The target is the ATP-dependent Clp protease ATP-binding subunit ClpC from Nocardiopsis.

Target sequence: MFERFTDQARNAVVHAQNETVALKHKRIGSGHFLLGLAQEGNGLSASTLAALGLEYAAVRAQVAQLGGRQKRILRPYRKFDRETKKALEDSLTAALKREHNFIGTEHMLLGLLSGKGNTACQVLQNLGVPPEQVVQHVNRTLDELAKHTQDPGQGHETLPKLMGEQ

Starting minibinder: DDDDEDDMSEEELLEHAIKKLKKALKKAKTKEEKRDLREFIRELEEKRAAGDYKNFYKVPIYMQIFDVWIAFLHQ

In silico complex, binder last:
Amino acid sequence: MFERFTDQARNAVVHAQNETVALKHKRIGSGHFLLGLAQEGNGLSASTLAALGLEYAAVRAQVAQLGGRQKRILRPYRKFDRETKKALEDSLTAALKREHNFIGTEHMLLGLLSGKGNTACQVLQNLGVPPEQVVQHVNRTLDELAKHTQDPGQGHETLPKLMGEQ
Amino acid sequence: DDDDEDDMSEEELLEHAIKKLKKALKKAKTKEEKRDLREFIRELEEKRAAGDYKNFYKVPIYMQIFDVWIAFLHQ
């Protein structure tokens, strides 16, 4: 079923749920989704966030502060909130716009940050990193990968290998 | 419908997921959508037959992703 979602993308969603449970929050929000992307170290999203100076602990502290604690926990899983559903929809749109037949963490980060008022964007702004800067970084990386796909003499071993594994 | 899932046991959630996917399979319009649905149904039916509820928490997450995917395809 999830053949189009990369392993990194699927893991990021599972990480987001695990953090929602650990923080005792009611629903998986866009902030938890950002945490999941940051935790998936082999994904393009995590490398983008790291390159812009966003440390996991700092992001997690912001998400913990912005979430509402649930007084009663009835189950070991959490439902998506509206922001997270929108982020996933926009992830699919991002992949479609690039004519990619896969959904990677890069598309999920682009989709996540398209919701300009959501918690993930607020976390980034609170940490001094404009969401637009993250989006620009991801888009530049994808543009560079598209060049290498059209150029048979590619020399970047890290980025093409990450994209090519799927 | 989401509130009903809050009170379900692990086995009931798996049965609910299988029913929902089979209903979606009847409405599926493309060969690719039908293939993906059949594969997911098969995975869940295998878990049910084996009594394998390990990693049960992933099933509700994958169902929510699948719901978003189906809605996107029908835009």

All structures and outcomes described here are computational predictions, and none was measured in an assay.

The first variant was E5→D/R35→K. In the binder's first helix, E5 made a backbone hydrogen bond to target Y77, while R35, in the third, had no lasting contact. Predicted binding was essentially unchanged, and the starting design remained the parent. D5 kept that bond and added one to target R75 and a salt bridge with K79, but binder F66 lost target M1. Both changes preserved charge, which may explain the tolerance.

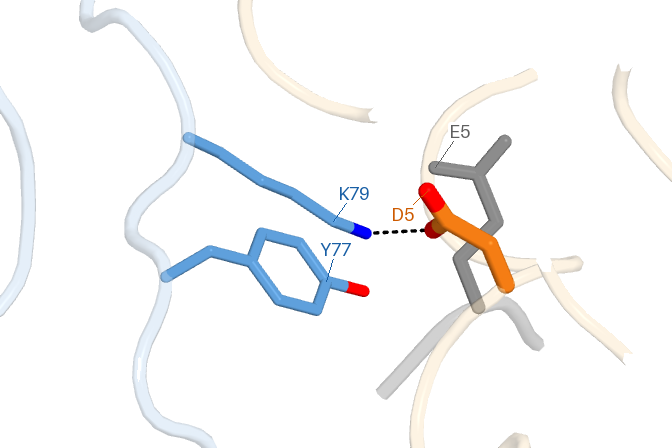
E5→D near target Y77 and K79, with the old side chain gray, the new one orange and target residues blue. Here and below, any dashes link polar atoms that lie close in one sampled model; the text follows the consensus of the predictions, so the two can differ.

F56→Y/Q64→H altered the fourth helix. F56 only grazed target P76, whereas Q64 hydrogen-bonded to the backbone of target R78 and F80 and lay against K79 and F80. The variant ranked worse and was dropped. It could not be placed reliably on the target, perhaps because histidine cannot reproduce the reach and bonding of the glutamine amide.

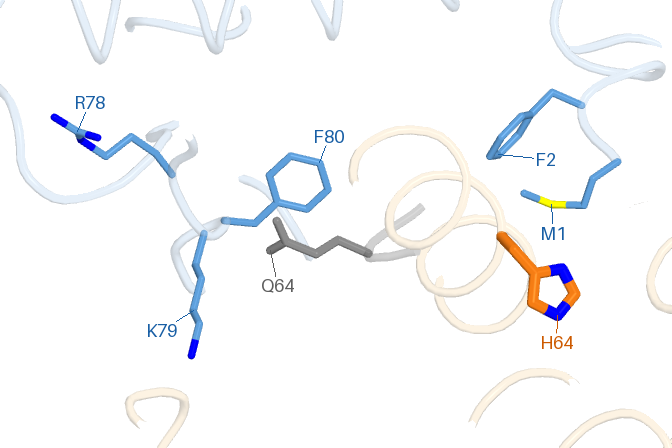
Q64→H laid onto the parent's pose, with target R78, K79 and F80.

In V59→L/W69→T, also in the fourth helix, V59 had no regular partner and W69 rested against target R4, L92 and I103. The pair was predicted to be beneficial and became the parent. L59 remained uninvolved, T69 touched target M1, and the binder shifted. Its D36 moved from target M1 to E3, and its E43 and Y62 reached the target's C-terminal tail. Removing the bulky indole may have let the helix settle better, though neither change was tried alone.

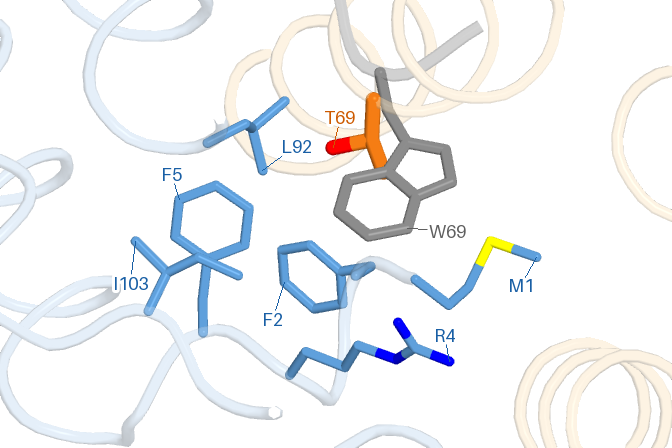
W69→T among target M1, R4, L92 and I103.

E5→V/I61→Y replaced the glutamate bonded to target Y77 and a fourth-helix isoleucine seated on target V13, V14 and Q17. This variant ranked far lower and was discarded. No dependable complex emerged. Tyrosine was plausibly too large for that helical surface, and valine also removed an acid near a basic target loop.

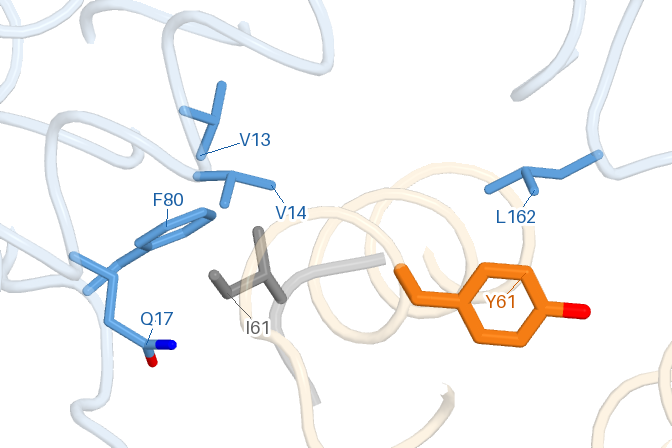
I61→Y laid onto the parent's pose, with target V13, V14 and Q17.

Next came D2→Y/L37→F/Q64→V. D2 brushed target K79, L37 in the third helix had no consistent contact, and Q64 held the backbone of target R78 and F80. Predicted binding was greatly reduced, so the parent stayed. The binding mode became uncertain. Valine has no side-chain hydrogen bonding, making the loss of Q64 a likely cause, although either new aromatic could have contributed.

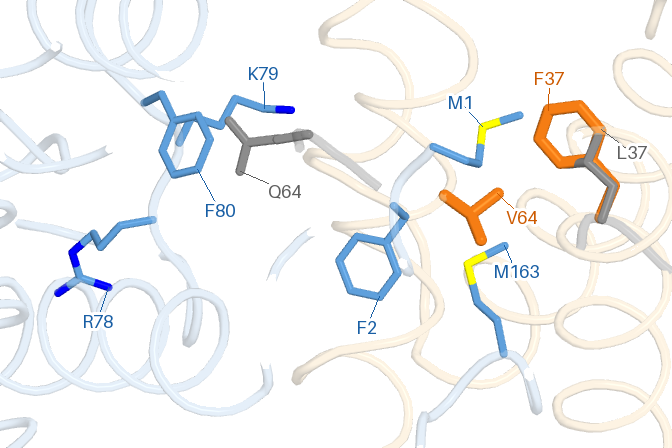
Q64→V and L37→F laid onto the parent's pose, with target M1, F2 and R78 to F80.

D6→M/F66→M introduced two methionines. D6, in the first helix, hydrogen-bonded to target R75 and Y77 and formed a salt bridge with K79, while F66 by now had no persistent partner. The changes were expected to enhance affinity and were carried forward. M6 kept a backbone bond to target Y77 and lay against that residue, M66 reached target F2, and binder F72 exchanged target T93 for L96. Flexible nonpolar chains against these aromatic residues apparently outweighed the lost salt bridge.

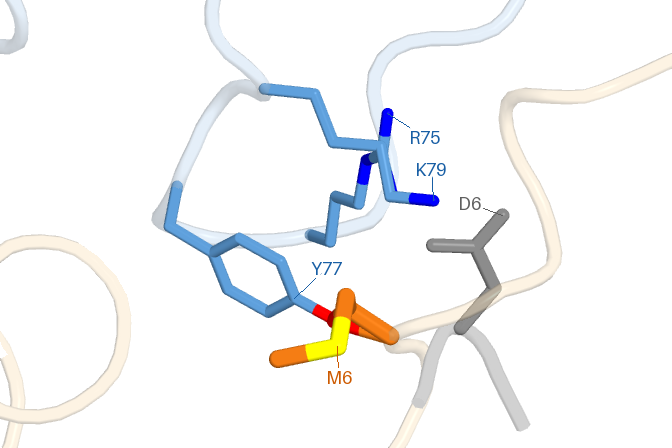
D6→M beside target R75, Y77 and K79.

F72→M/L73→Y lay near the binder's C-terminus, where F72 covered target E89, L92 and L96, and L73 touched target M1. The variant ranked much worse and was set aside. Its placement was unreliable. Methionine may cover that target helix less well than a flat ring, or tyrosine may have crowded the target's N-terminus.

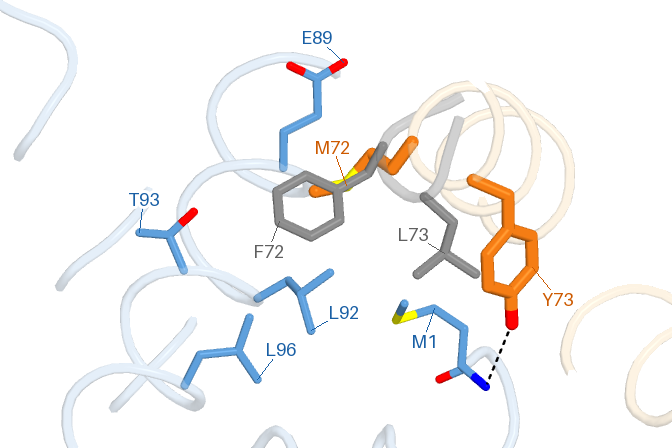
F72→M and L73→Y with target M1, E89, L92 and L96.

With M66→I/V68→F, the residues replaced were the methionine against target F2 and a valine nestled among target K85, L88 and E89. The combination was predicted to be strongly deleterious and was not kept. No convincing pose was found. Phenylalanine probably overfilled the valine's space, and branched isoleucine may have reached target F2 less easily.

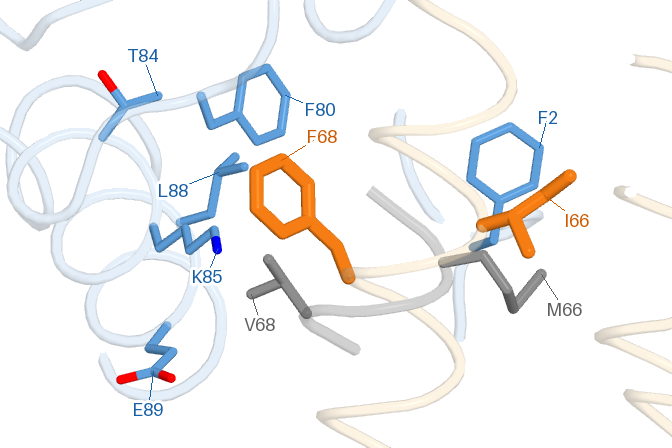
V68→F and M66→I laid onto the parent's pose, with target F2, K85, L88 and E89.

D4→E/Y62→N/I65→G combined a first-helix position lacking regular contacts with two in the fourth helix. Y62 leaned on target F2 and R10, and I65 sat among target F2, F5, V13 and F80. Predicted binding fell sharply, leaving the parent in place. The model gave no trustworthy complex. The likely reason was lost nonpolar surface in a hydrophobic pocket, compounded by glycine's tendency to destabilize helices.

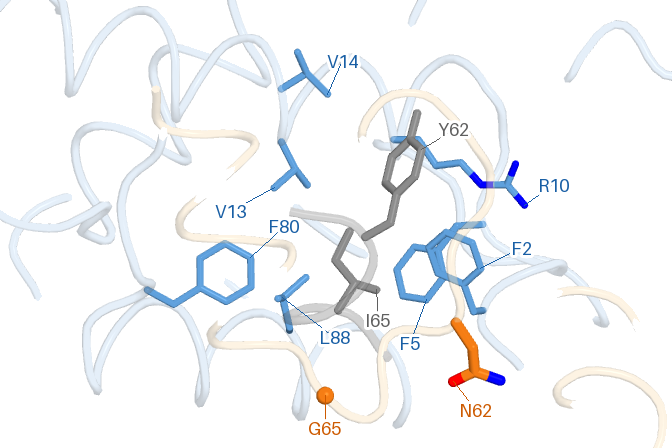
I65→G and Y62→N laid onto the parent's pose, with target F2, F5, R10, V13 and F80.

M6→D/M66→Y revisited the methionines that touched target Y77 and F2, respectively. It ranked lower, and both methionines were retained. D6 met target R75 without recovering its earlier salt bridge, and Y66 found no stable partner. This supported the value of the two methionine contacts without separating their contributions.

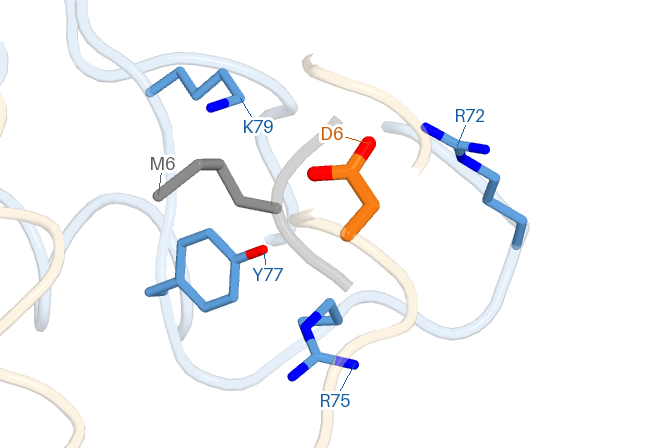
M6→D near target R72, R75, Y77 and K79.

In E39→R/K54→S, neither old residue, one in the third helix and one in a loop, engaged the target consistently. Predicted binding was improved, and this variant became the parent. R39 formed a salt bridge with target E3 and hydrogen-bonded to the backbone of target L159 and P160, while S54 just reached target M163. Binder T69 also gained target L92. Reversing the charge near an acidic target residue was the most plausible explanation, though it was not isolated.

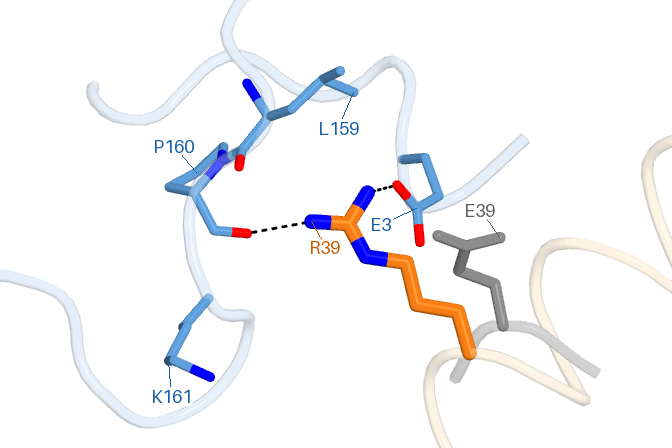
E39→R with target E3, L159, P160 and K161.

R39→Y/K58→V replaced that arginine, with its links to target E3, L159 and P160, and a fourth-helix lysine that touched target V14 and bonded to the backbone of target E165. The variant was expected to reduce affinity substantially and was rejected. Neither new residue held a contact, and the binder shifted, losing interactions with target M1, E3 and Y77. The long, basic side chains may have helped fix its orientation.

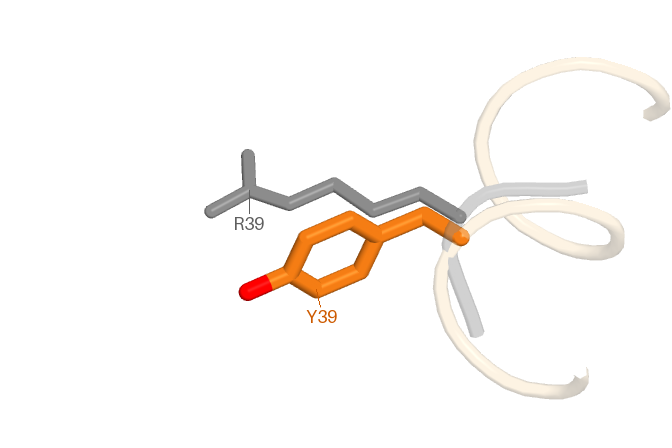
R39→Y, with the parent laid onto the variant's pose and no target residue close enough to draw.

K58→T/L73→E again changed the lysine contacting target V14 and E165, this time with the leucine on target M1. It ranked far worse, and the parent was kept. T58 still touched target V14 but lost the E165 bond, E73 scarcely met target M1, and other contacts at both target termini disappeared. Threonine was probably too short, and a carboxylate a poor partner for methionine.

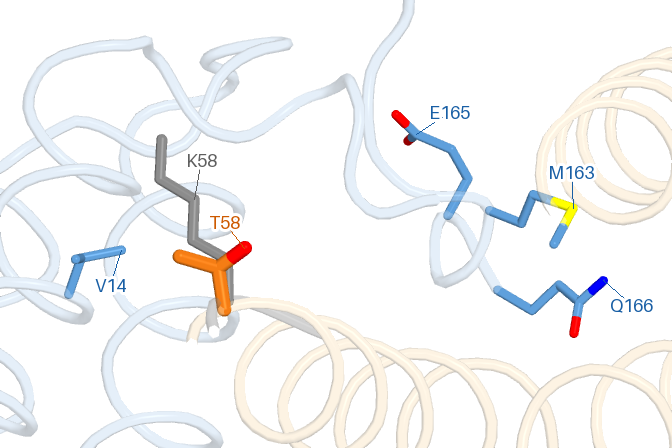
K58→T with target V14, M163, E165 and Q166.

In P60→V/F72→M, the fourth-helix proline lay against target Y77 and the phenylalanine spanned target E89, L92 and L96. Predicted binding was markedly reduced, and neither change was adopted. V60 still touched target Y77, but M72 no longer reached target L96, and several tail contacts were lost. Both variants containing M72 had fared badly, suggesting that the ring mattered, although each carried another change.

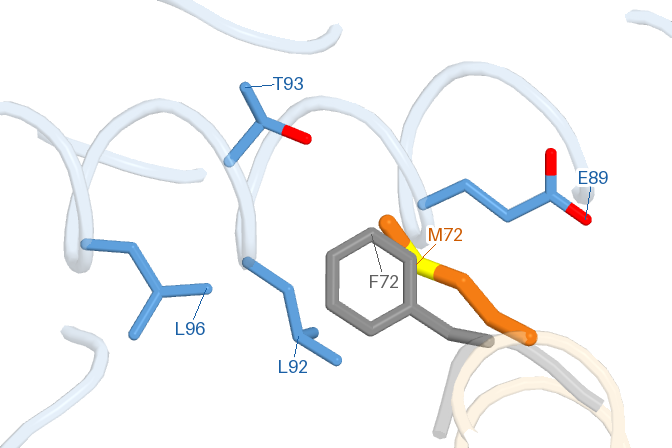
F72→M beside target E89, L92, T93 and L96.

S9→D/N55→G affected two binder loops. S9 had no enduring contact, and N55 hydrogen-bonded to the backbone of target M163. The pair was predicted to be roughly neutral, so the parent stood. D9 made no regular contact, G55 only skimmed target M163, and binder M6 gained target R78. The asparagine's bond to the tail seemed dispensable.

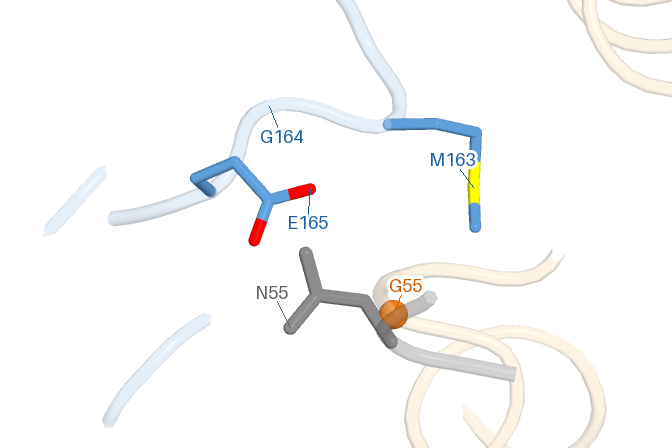
N55→G near target M163, G164 and E165.

S9→D/F56→I/P60→A joined the same loop change to two in the fourth helix. Of the old residues, only P60 had a consistent partner, target Y77. The variant ranked far higher and was adopted. A60 kept that contact, I56 made none, and D9 lightly touched target R75. Binder D3 gained a salt bridge with target K26, which M6 also reached, while binder E43 lost tail contacts. Since D9 had shown no benefit alongside G55, the helix changes were the likelier cause. Alanine favors helices and may fit beside target Y77 better than proline or valine, but its effect was not separated from that of I56.

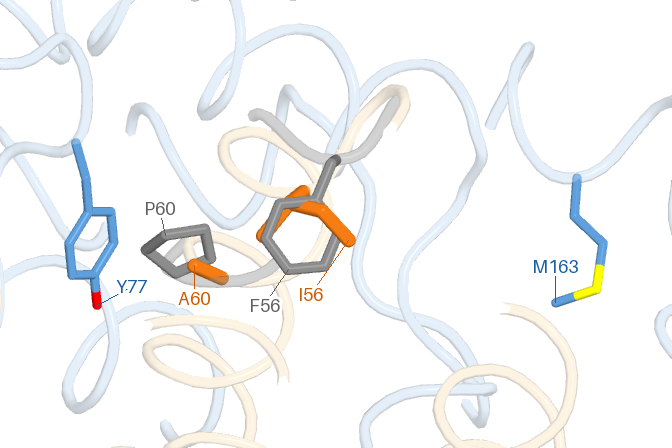
P60→A and F56→I with target Y77 and M163.

This last variant was the best overall, ranking far above the start with a confidently predicted interface. It carried D6→M/S9→D/E39→R/K54→S/F56→I/V59→L/P60→A/F66→M/W69→T.

Final sequence: DDDDEMDMDEEELLEHAIKKLKKALKKAKTKEEKRDLRRFIRELEEKRAAGDYSNIYKLAIYMQIMDVTIAFLHQ

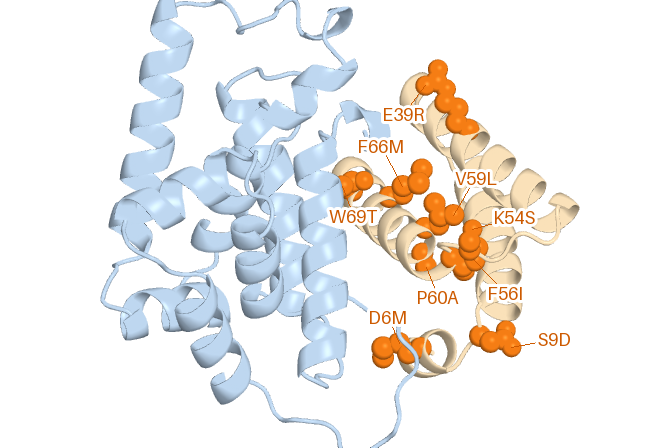
The final complex, with the target pale blue, the binder pale orange and side chains that differ from the start as orange spheres.

The predictions favored a binder whose fourth helix laid closely fitting side chains along the target's hydrophobic surface. Binder I61, Y62, I65 and M66 covered the patch around target F2, F5, V13 and F80, while V68, T69, F72 and L73 continued across target L88, L92 and M1. The preferred pattern was compact aliphatics at 61, 65 and 68, aromatics at 62 and 72, methionine at 66, a small residue at 69 and leucine at 73. Glutamine at 64 supplied hydrogen bonds to the backbone of target R78 and F80.

Around target Y77, the predictions favored binder M6 and A60, with acids at binder positions 2, 3, 5 and 7 facing target K26, R27, R72 and K79. Basic residues at 39 and 58 also appeared worth keeping, although neither was among the final complex's contacts, and interactions with the target's tail came and went.

Since changes were always tried in combination, these preferences remain inferences. The predictions argued against aromatics at binder positions 61, 66 and 68, replacing Q64, shrinking the side chains at 58, 62 and 65, losing the ring at 72, and placing an acid at 73.